The starting design is a 72-residue minibinder that meets its target, a VapC family toxin from a type II toxin-antitoxin system, mainly through four strands and their loops.

Target sequence: MKRLRSLTLDSNIFISEVKGDETYSDECGALISRIGVNFFLVEPALVLTEVGNAVGRNINLKAAEEEVDALLRMISVLIPCDKGFCVKAGLTGVEYDVYSADSLYLQAAISFKSVLVSLDEEFINKIKAKEPPIEVYHVKDFPYQQS

Starting binder sequence: MKLKEVKKDAVDFIFDTPEGEILVFFNTEENLVVISFKKDIDVQTFMFYLTEEEYNKFLEIFLEFVEEIEKQ

Predicted structure:
Amino acid sequence: MKRLRSLTLDSNIFISEVKGDETYSDECGALISRIGVNFFLVEPALVLTEVGNAVGRNINLKAAEEEVDALLRMISVLIPCDKGFCVKAGLTGVEYDVYSADSLYLQAAISFKSVLVSLDEEFINKIKAKEPPIEVYHVKDFPYQQS
Amino acid sequence: MKLKEVKKDAVDFIFDTPEGEILVFFNTEENLVVISFKKDIDVQTFMFYLTEEEYNKFLEIFLEFVEEIEKQ
């Protein structure tokens, strides 16, 4: 038996790591390497759609399938996007003035008291402006260092 | 782990079994119990939004179970 801290990642973290050629791709990879070591990964099921679609459109279908499989191996809690969760997430999104897809990640993090990490500065800034009950970071500000 | 500490904070328990990983998660503010099963790419998560009475009783029984495991 072990205890880990909960982590929720915006889909852009996984997408940037796979692409490898973006400003923060290396930092995204370092963060992902913490999963199963320091953190357990909590994601809304939408993450599979967003990562699969983005990787498929940017690379190809085979890469998308491989990345979705890799993502599933990393996820400890895959929150069903059912009526109850989606309604709650949508209302939370109104409170924090964030878009509907972003609301699902925010609600996942709030319900599981996750550290929430994203590359989207607008998303992060909107959340922080409302004093969230969770830690929220851009990947560049995440307190863990690549060793 | 004390019941009071668990009731104040969200807490997780991760068990490695021959059938895979089992994660049990508690959020007292929402009376939420989560049980997640994971083996390779197979991940299945169940979210239980309980009454306060159901949550407290389940948590109490679960902590007794954890204490028994830790004595081994």

All structures and binding effects described here are computed, not measured.

The binder's first strand runs along the target's N-terminus, where binder D12 and I14 hydrogen-bond to the main chain. Binder L23, F25, V34, V43, T45 and M47 cover a nonpolar surface formed by target F40, V77, L78, I79 and F112. Binder S36 and K38 reach backbone atoms between target L72 and S76. Around the edges, binder E29, E30 and D40 form salt bridges with target K113, K88 and R73, respectively. This design is the current lead until a candidate improves on it.

## Candidate 1: D40Y

According to the structural model, D40Y leaves binding essentially unaffected. Binder D40 sits in a loop and pairs its charge with target R73. Tyrosine gives up that salt bridge, but hydrogen-bonds to the same arginine and lies against it. One favorable interaction apparently pays for the other, and the current lead keeps D40.

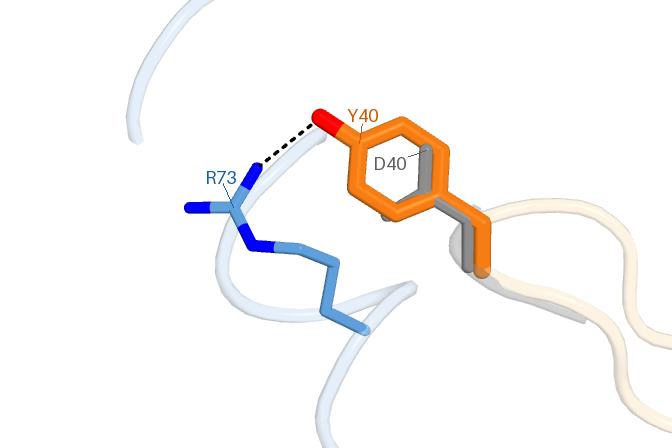
D40Y beside target R73, with the old side chain in gray, the new one in orange and the target in blue. Here and below, any dashes link polar atoms that lie close in one sampled model; the description keeps to bonds found in a majority of the models.

## Candidate 2: K38R

For K38R, the model expects binding to fall. From the binder's third strand, K38 hydrogen-bonds to the backbone of target L72, R73 and I75 and rests against the last two. Arginine keeps the bonds to R73 and I75 but loses the third bond and the packing. Its broad, flat tip probably fits these carbonyls less well than lysine's compact ammonium group. New salt bridges from binder D9 to target K113 and binder D12 to target R3 do not compensate, so K38 stays.

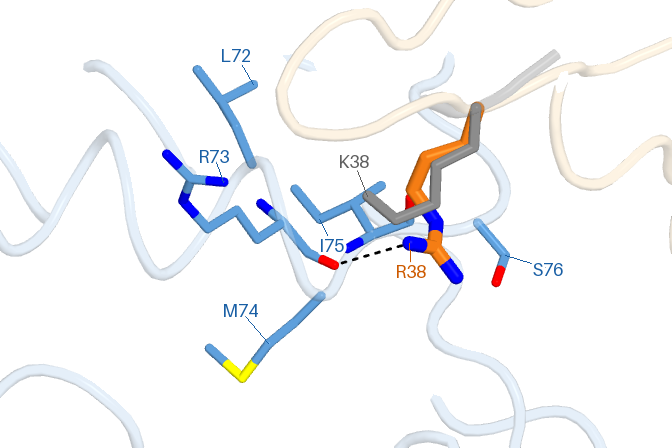
K38R with target L72, R73, M74, I75 and S76.

## Candidate 3: K8E

K8E is predicted to improve binding. Position 8 lies in the binder's first helix, and neither residue makes a lasting contact with the target, so contacts do not explain the gain. One possibility is longer-range electrostatics: reversing the charge may suit the target's basic N-terminus, which carries K2 and R3. This candidate becomes the current lead.

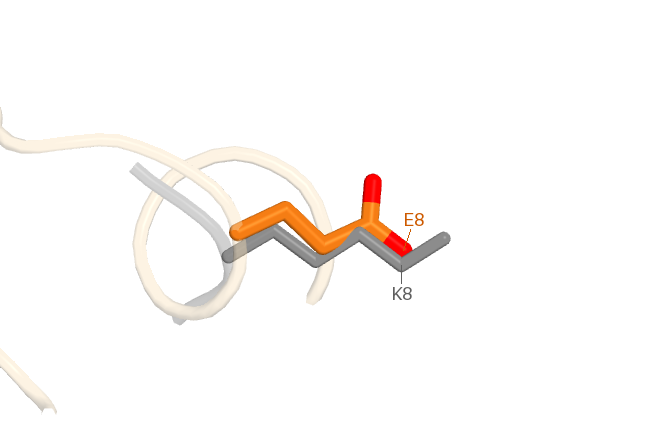
K8E, with no target residue near enough to be drawn.

## Candidate 4: I14L

With I14L, predicted binding worsens. Binder I14, in the first strand, makes a backbone-to-backbone hydrogen bond with target K2 and nestles against target K2, L4 and F40. Leucine retains only the packing on K2, and a hydrogen bond from binder E21 to target S76 also disappears. The two side chains are equal in size, so shape is the likely issue: isoleucine branches next to the backbone, which favors a strand conformation. The current lead keeps I14.

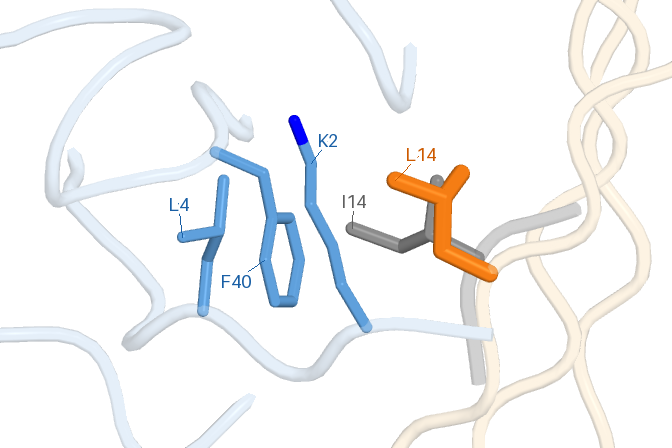
I14L with target K2, L4 and F40.

## Candidate 5: V43Q

Evaluated against the current lead, V43Q is expected to bind much more weakly. Binder V43, in the fourth strand, touches target L78. Glutamine keeps that contact, adds target V77 and hydrogen-bonds to the backbone of target I75 and L78. However, binder E30 loses its hold on target S111, and binder I41 leaves target D69. The longer, polar side chain may make its local bonds at the expense of the overall fit. V43 is retained.

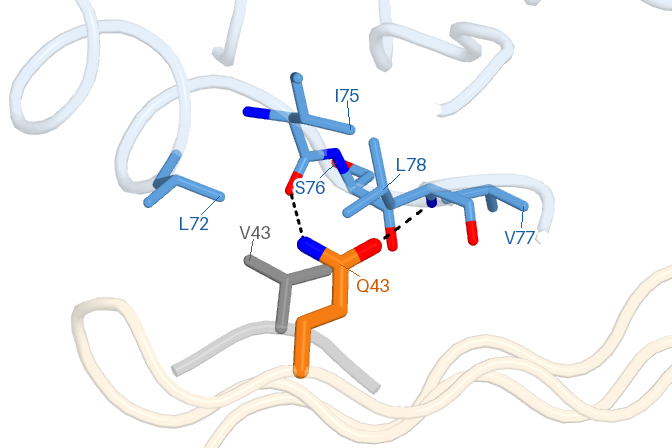
V43Q with target L72, I75, S76, V77 and L78.

## Candidate 6: S36L

The prediction is that S36L weakens binding severely. Binder S36, in the third strand, hydrogen-bonds to the backbone of target S76 and sits against target V77. With leucine, the model cannot place the binder reliably, so there are no new contacts to interpret. A plausible reading is that the larger side chain has too little room. The current lead keeps its serine.

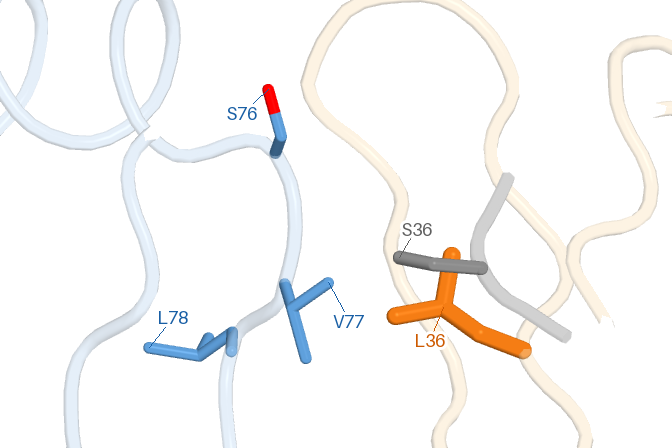
S36L with target S76, V77 and L78.

## Candidate 7: V66D

According to the model, V66D greatly decreases binding. Position 66, in the binder's second helix, touches target M1 both before and after, so the contact pattern alone does not account for the loss. Aspartate is a poor partner for a nonpolar methionine side chain and may also destabilize the binder's helix. The substitution is dropped.

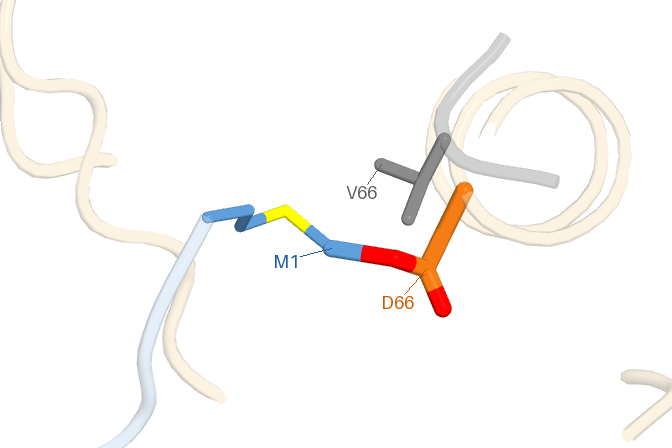
V66D with target M1.

## Candidate 8: I14Y

For I14Y, binding is expected to fall steeply. Tyrosine holds none of isoleucine's contacts with target K2, L4 and F40. The damage spreads: binder M1 and D12 stop packing against target R3, and binder D12 loses its bond to the target L4 backbone, while binder E30 gains packing on target K88. As with leucine, a different shape seems to disturb the pairing with the target's N-terminus, and the bulky ring does so more. I14 remains.

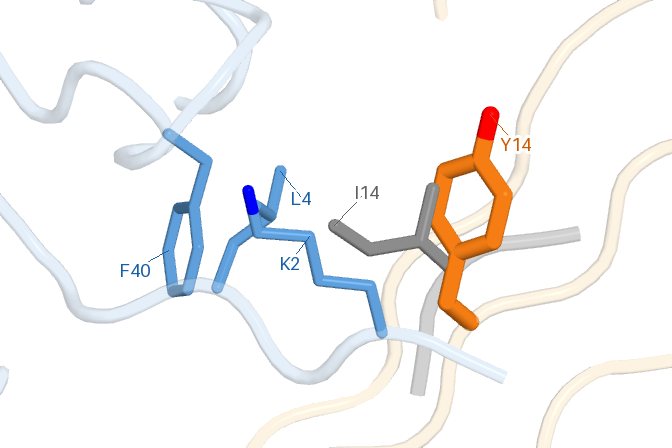
I14Y with target K2, L4 and F40.

## Candidate 9: E70M

E70M has no appreciable effect on predicted binding. Near the end of the binder's second helix, methionine lies against target M1 just as glutamate does. Elsewhere, binder E8 gains a salt bridge with target R3, and binder V11 packs against that arginine. Neither these additions nor the more hydrophobic side chain brings a net benefit, so the current lead keeps E70.

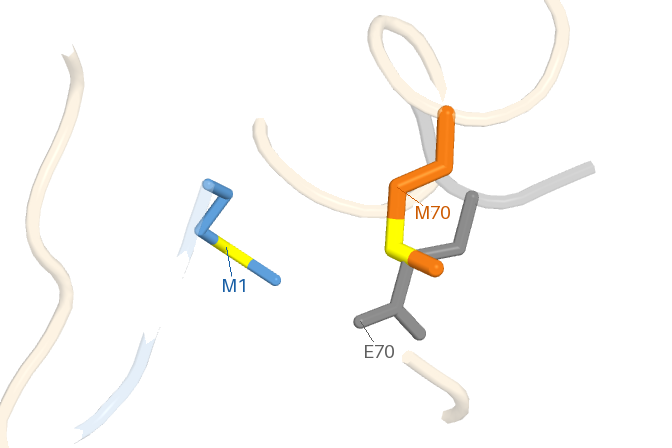
E70M with target M1.

## Candidate 10: K38E

With K38E, computed binding worsens sharply. Glutamate only grazes target L72, R73 and I75, and binder E30 loses its hydrogen bond and packing with target S111. A carboxylate cannot donate hydrogen bonds to backbone carbonyls and is repelled by their partial negative charge. Taken with the milder loss for arginine, this suggests that the site needs a positive donor of lysine's shape. K38 stays.

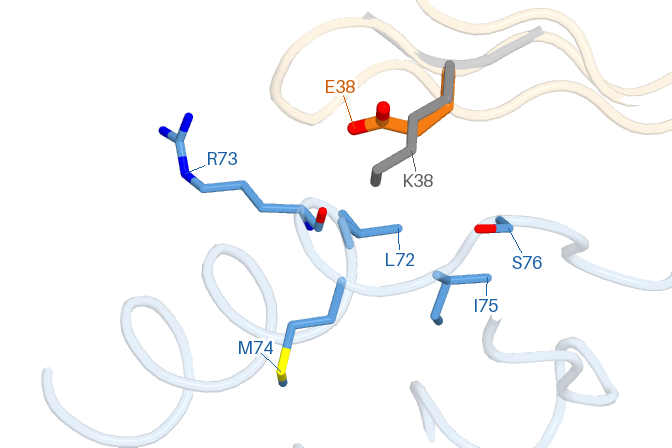
K38E with target L72, R73, M74, I75 and S76.

## Candidate 11: D12N

The candidate carrying D12N is predicted to bind more strongly than the current lead. In the binder's first strand, both aspartate and asparagine pack against target R3 and F40 and hydrogen-bond to the backbone of target L4. The only added contact is between binder F25 and target S111, so the cause is uncertain. A neutral amide may be cheaper to bury beside the target's phenylalanine than a charged carboxylate. The new current lead carries both K8E and D12N.

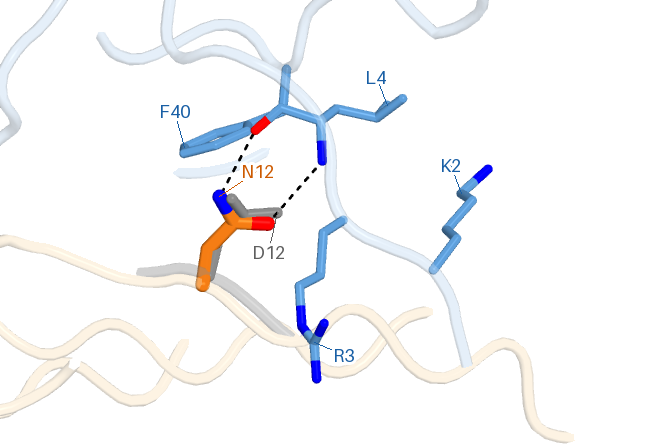
D12N with target K2, R3, L4 and F40.

## Candidate 12: F46Y

The prediction for F46Y is that binding stays about the same. Position 46 lies in the binder's fourth strand between two interface residues, T45 and M47, but neither aromatic ring engages the target consistently. Side chains alternate sides along a strand, so the added hydroxyl probably points away from that surface. F46 is kept.

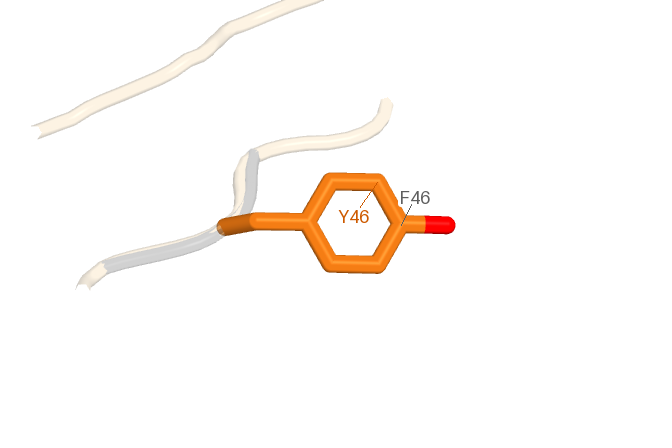
F46Y, with no target residue within drawing range.

## Candidate 13: N56I

According to the structural model, N56I makes little difference to binding. This position in the binder's second helix has no persistent target contact with either residue. The added hydrophobic surface apparently has nothing on the target to cover, and the current lead is unchanged.

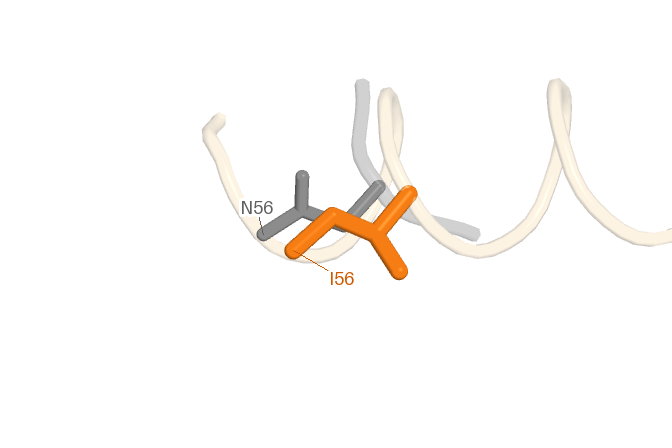
N56I, with no target residue close enough to show.

## Candidate 14: S36N

For S36N, the model expects a large fall in binding. Asparagine preserves serine's bond to the target S76 backbone and its contact with target V77, but the wider interface shifts. Binder L32, V43 and Y49 gain contacts with target S111, V77 and K88, respectively, while binder M1 and N12 stop packing on target R3 and binder I14 leaves target F40. Both a polar and a nonpolar enlargement fare badly here, which points to limited space. S36 stays.

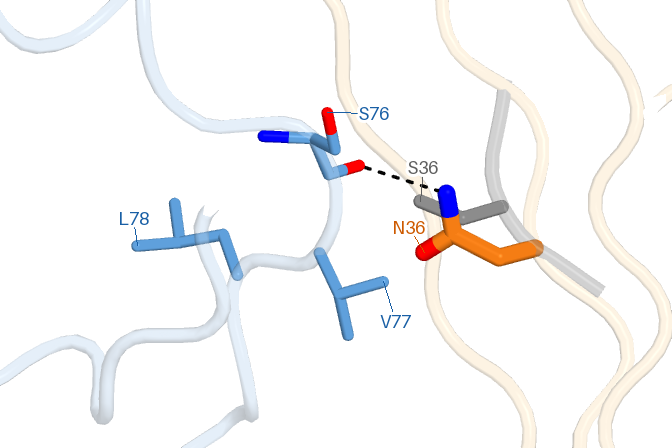
S36N with target S76, V77 and L78.

## Candidate 15: L32M

L32M has almost no effect on predicted binding. Binder L32, in the third strand, only brushes target S111, whereas methionine settles against target S111 and F112. Binder F25 picks up target F40, but binder F25 and E30 both lose their contacts with target S111. The gains and losses seem to cancel, and the current lead keeps L32.

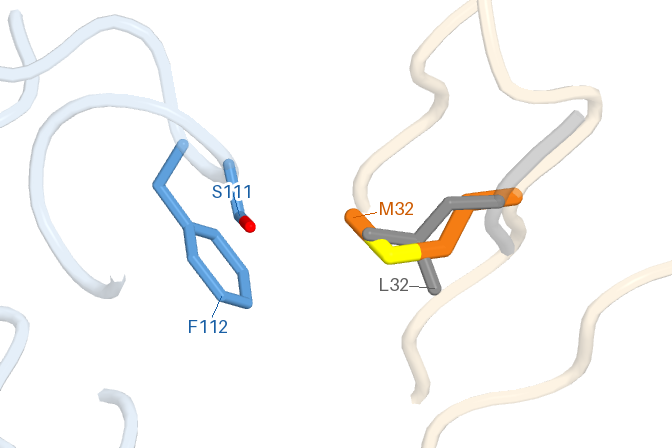
L32M with target S111 and F112.

## Candidate 16: V34A

With V34A, modelled binding holds. Alanine in the binder's third strand still touches target F112, as valine does, and binder L32 now reaches that ring too. This neighbor may make up for the two missing methyl groups. With no gain, V34 is retained.

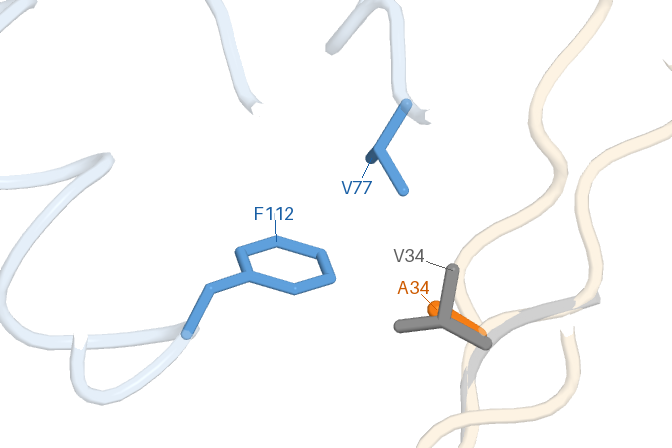
V34A with target V77 and F112.

## Candidate 17: E70S

Evaluated in turn, E70S is expected to bind about as strongly as the current lead. The short serine no longer keeps contact with target M1. Since glutamate, methionine and serine all perform alike, this contact from the end of the binder's helix probably contributes little. E70 stays.

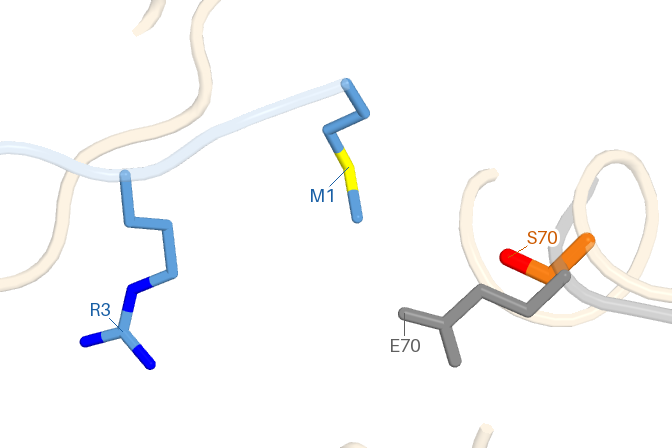
E70S with target M1 and R3.

## What the target favors

The best design is candidate 11, which carries K8E and D12N. It is predicted to bind far better than the starting design, and its interface is modelled with confidence.

Final binder sequence: MKLKEVKEDAVNFIFDTPEGEILVFFNTEENLVVISFKKDIDVQTFMFYLTEEEYNKFLEIFLEFVEEIEKQ

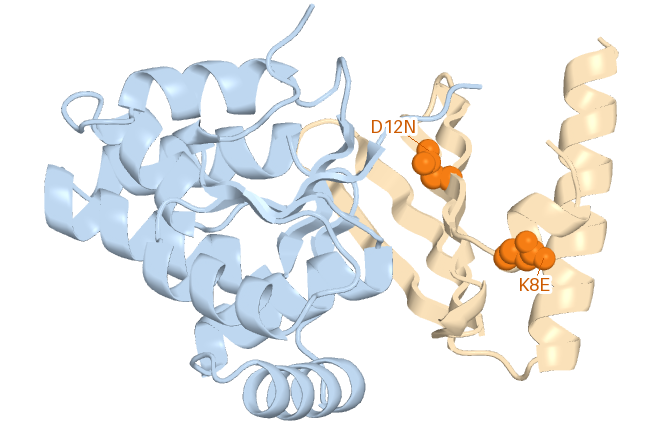
The final complex, with the target in pale blue, the binder in pale orange and the substituted side chains, E8 and N12, as orange spheres.

Along the target's N-terminus and F40, the predictions favor isoleucine at binder position 14, asparagine over aspartate at 12, and valine over aspartate at 66. They also prefer glutamate to lysine at binder position 8, although it has no steady contact in the final design.

Along target L72 to L78, they favor lysine at binder position 38 to meet the backbone carbonyls, a small serine at 36 and a compact, nonpolar valine at 43. Binder L23, F25, T45 and M47 cover the nonpolar surface, and binder D16, E29 and E30 pair with target lysines, but these positions are untested. Binder positions 32, 34, 40, 46, 56 and 70 tolerate the substitutions tried without gaining from them.

The predictions argue against enlarging binder position 36, reshaping 14, replacing the lysine at 38, or putting glutamine at 43 or aspartate at 66. Extra local contacts are no guarantee of better predicted binding: this target appears to favor side chains that fit without disturbing the rest of the interface.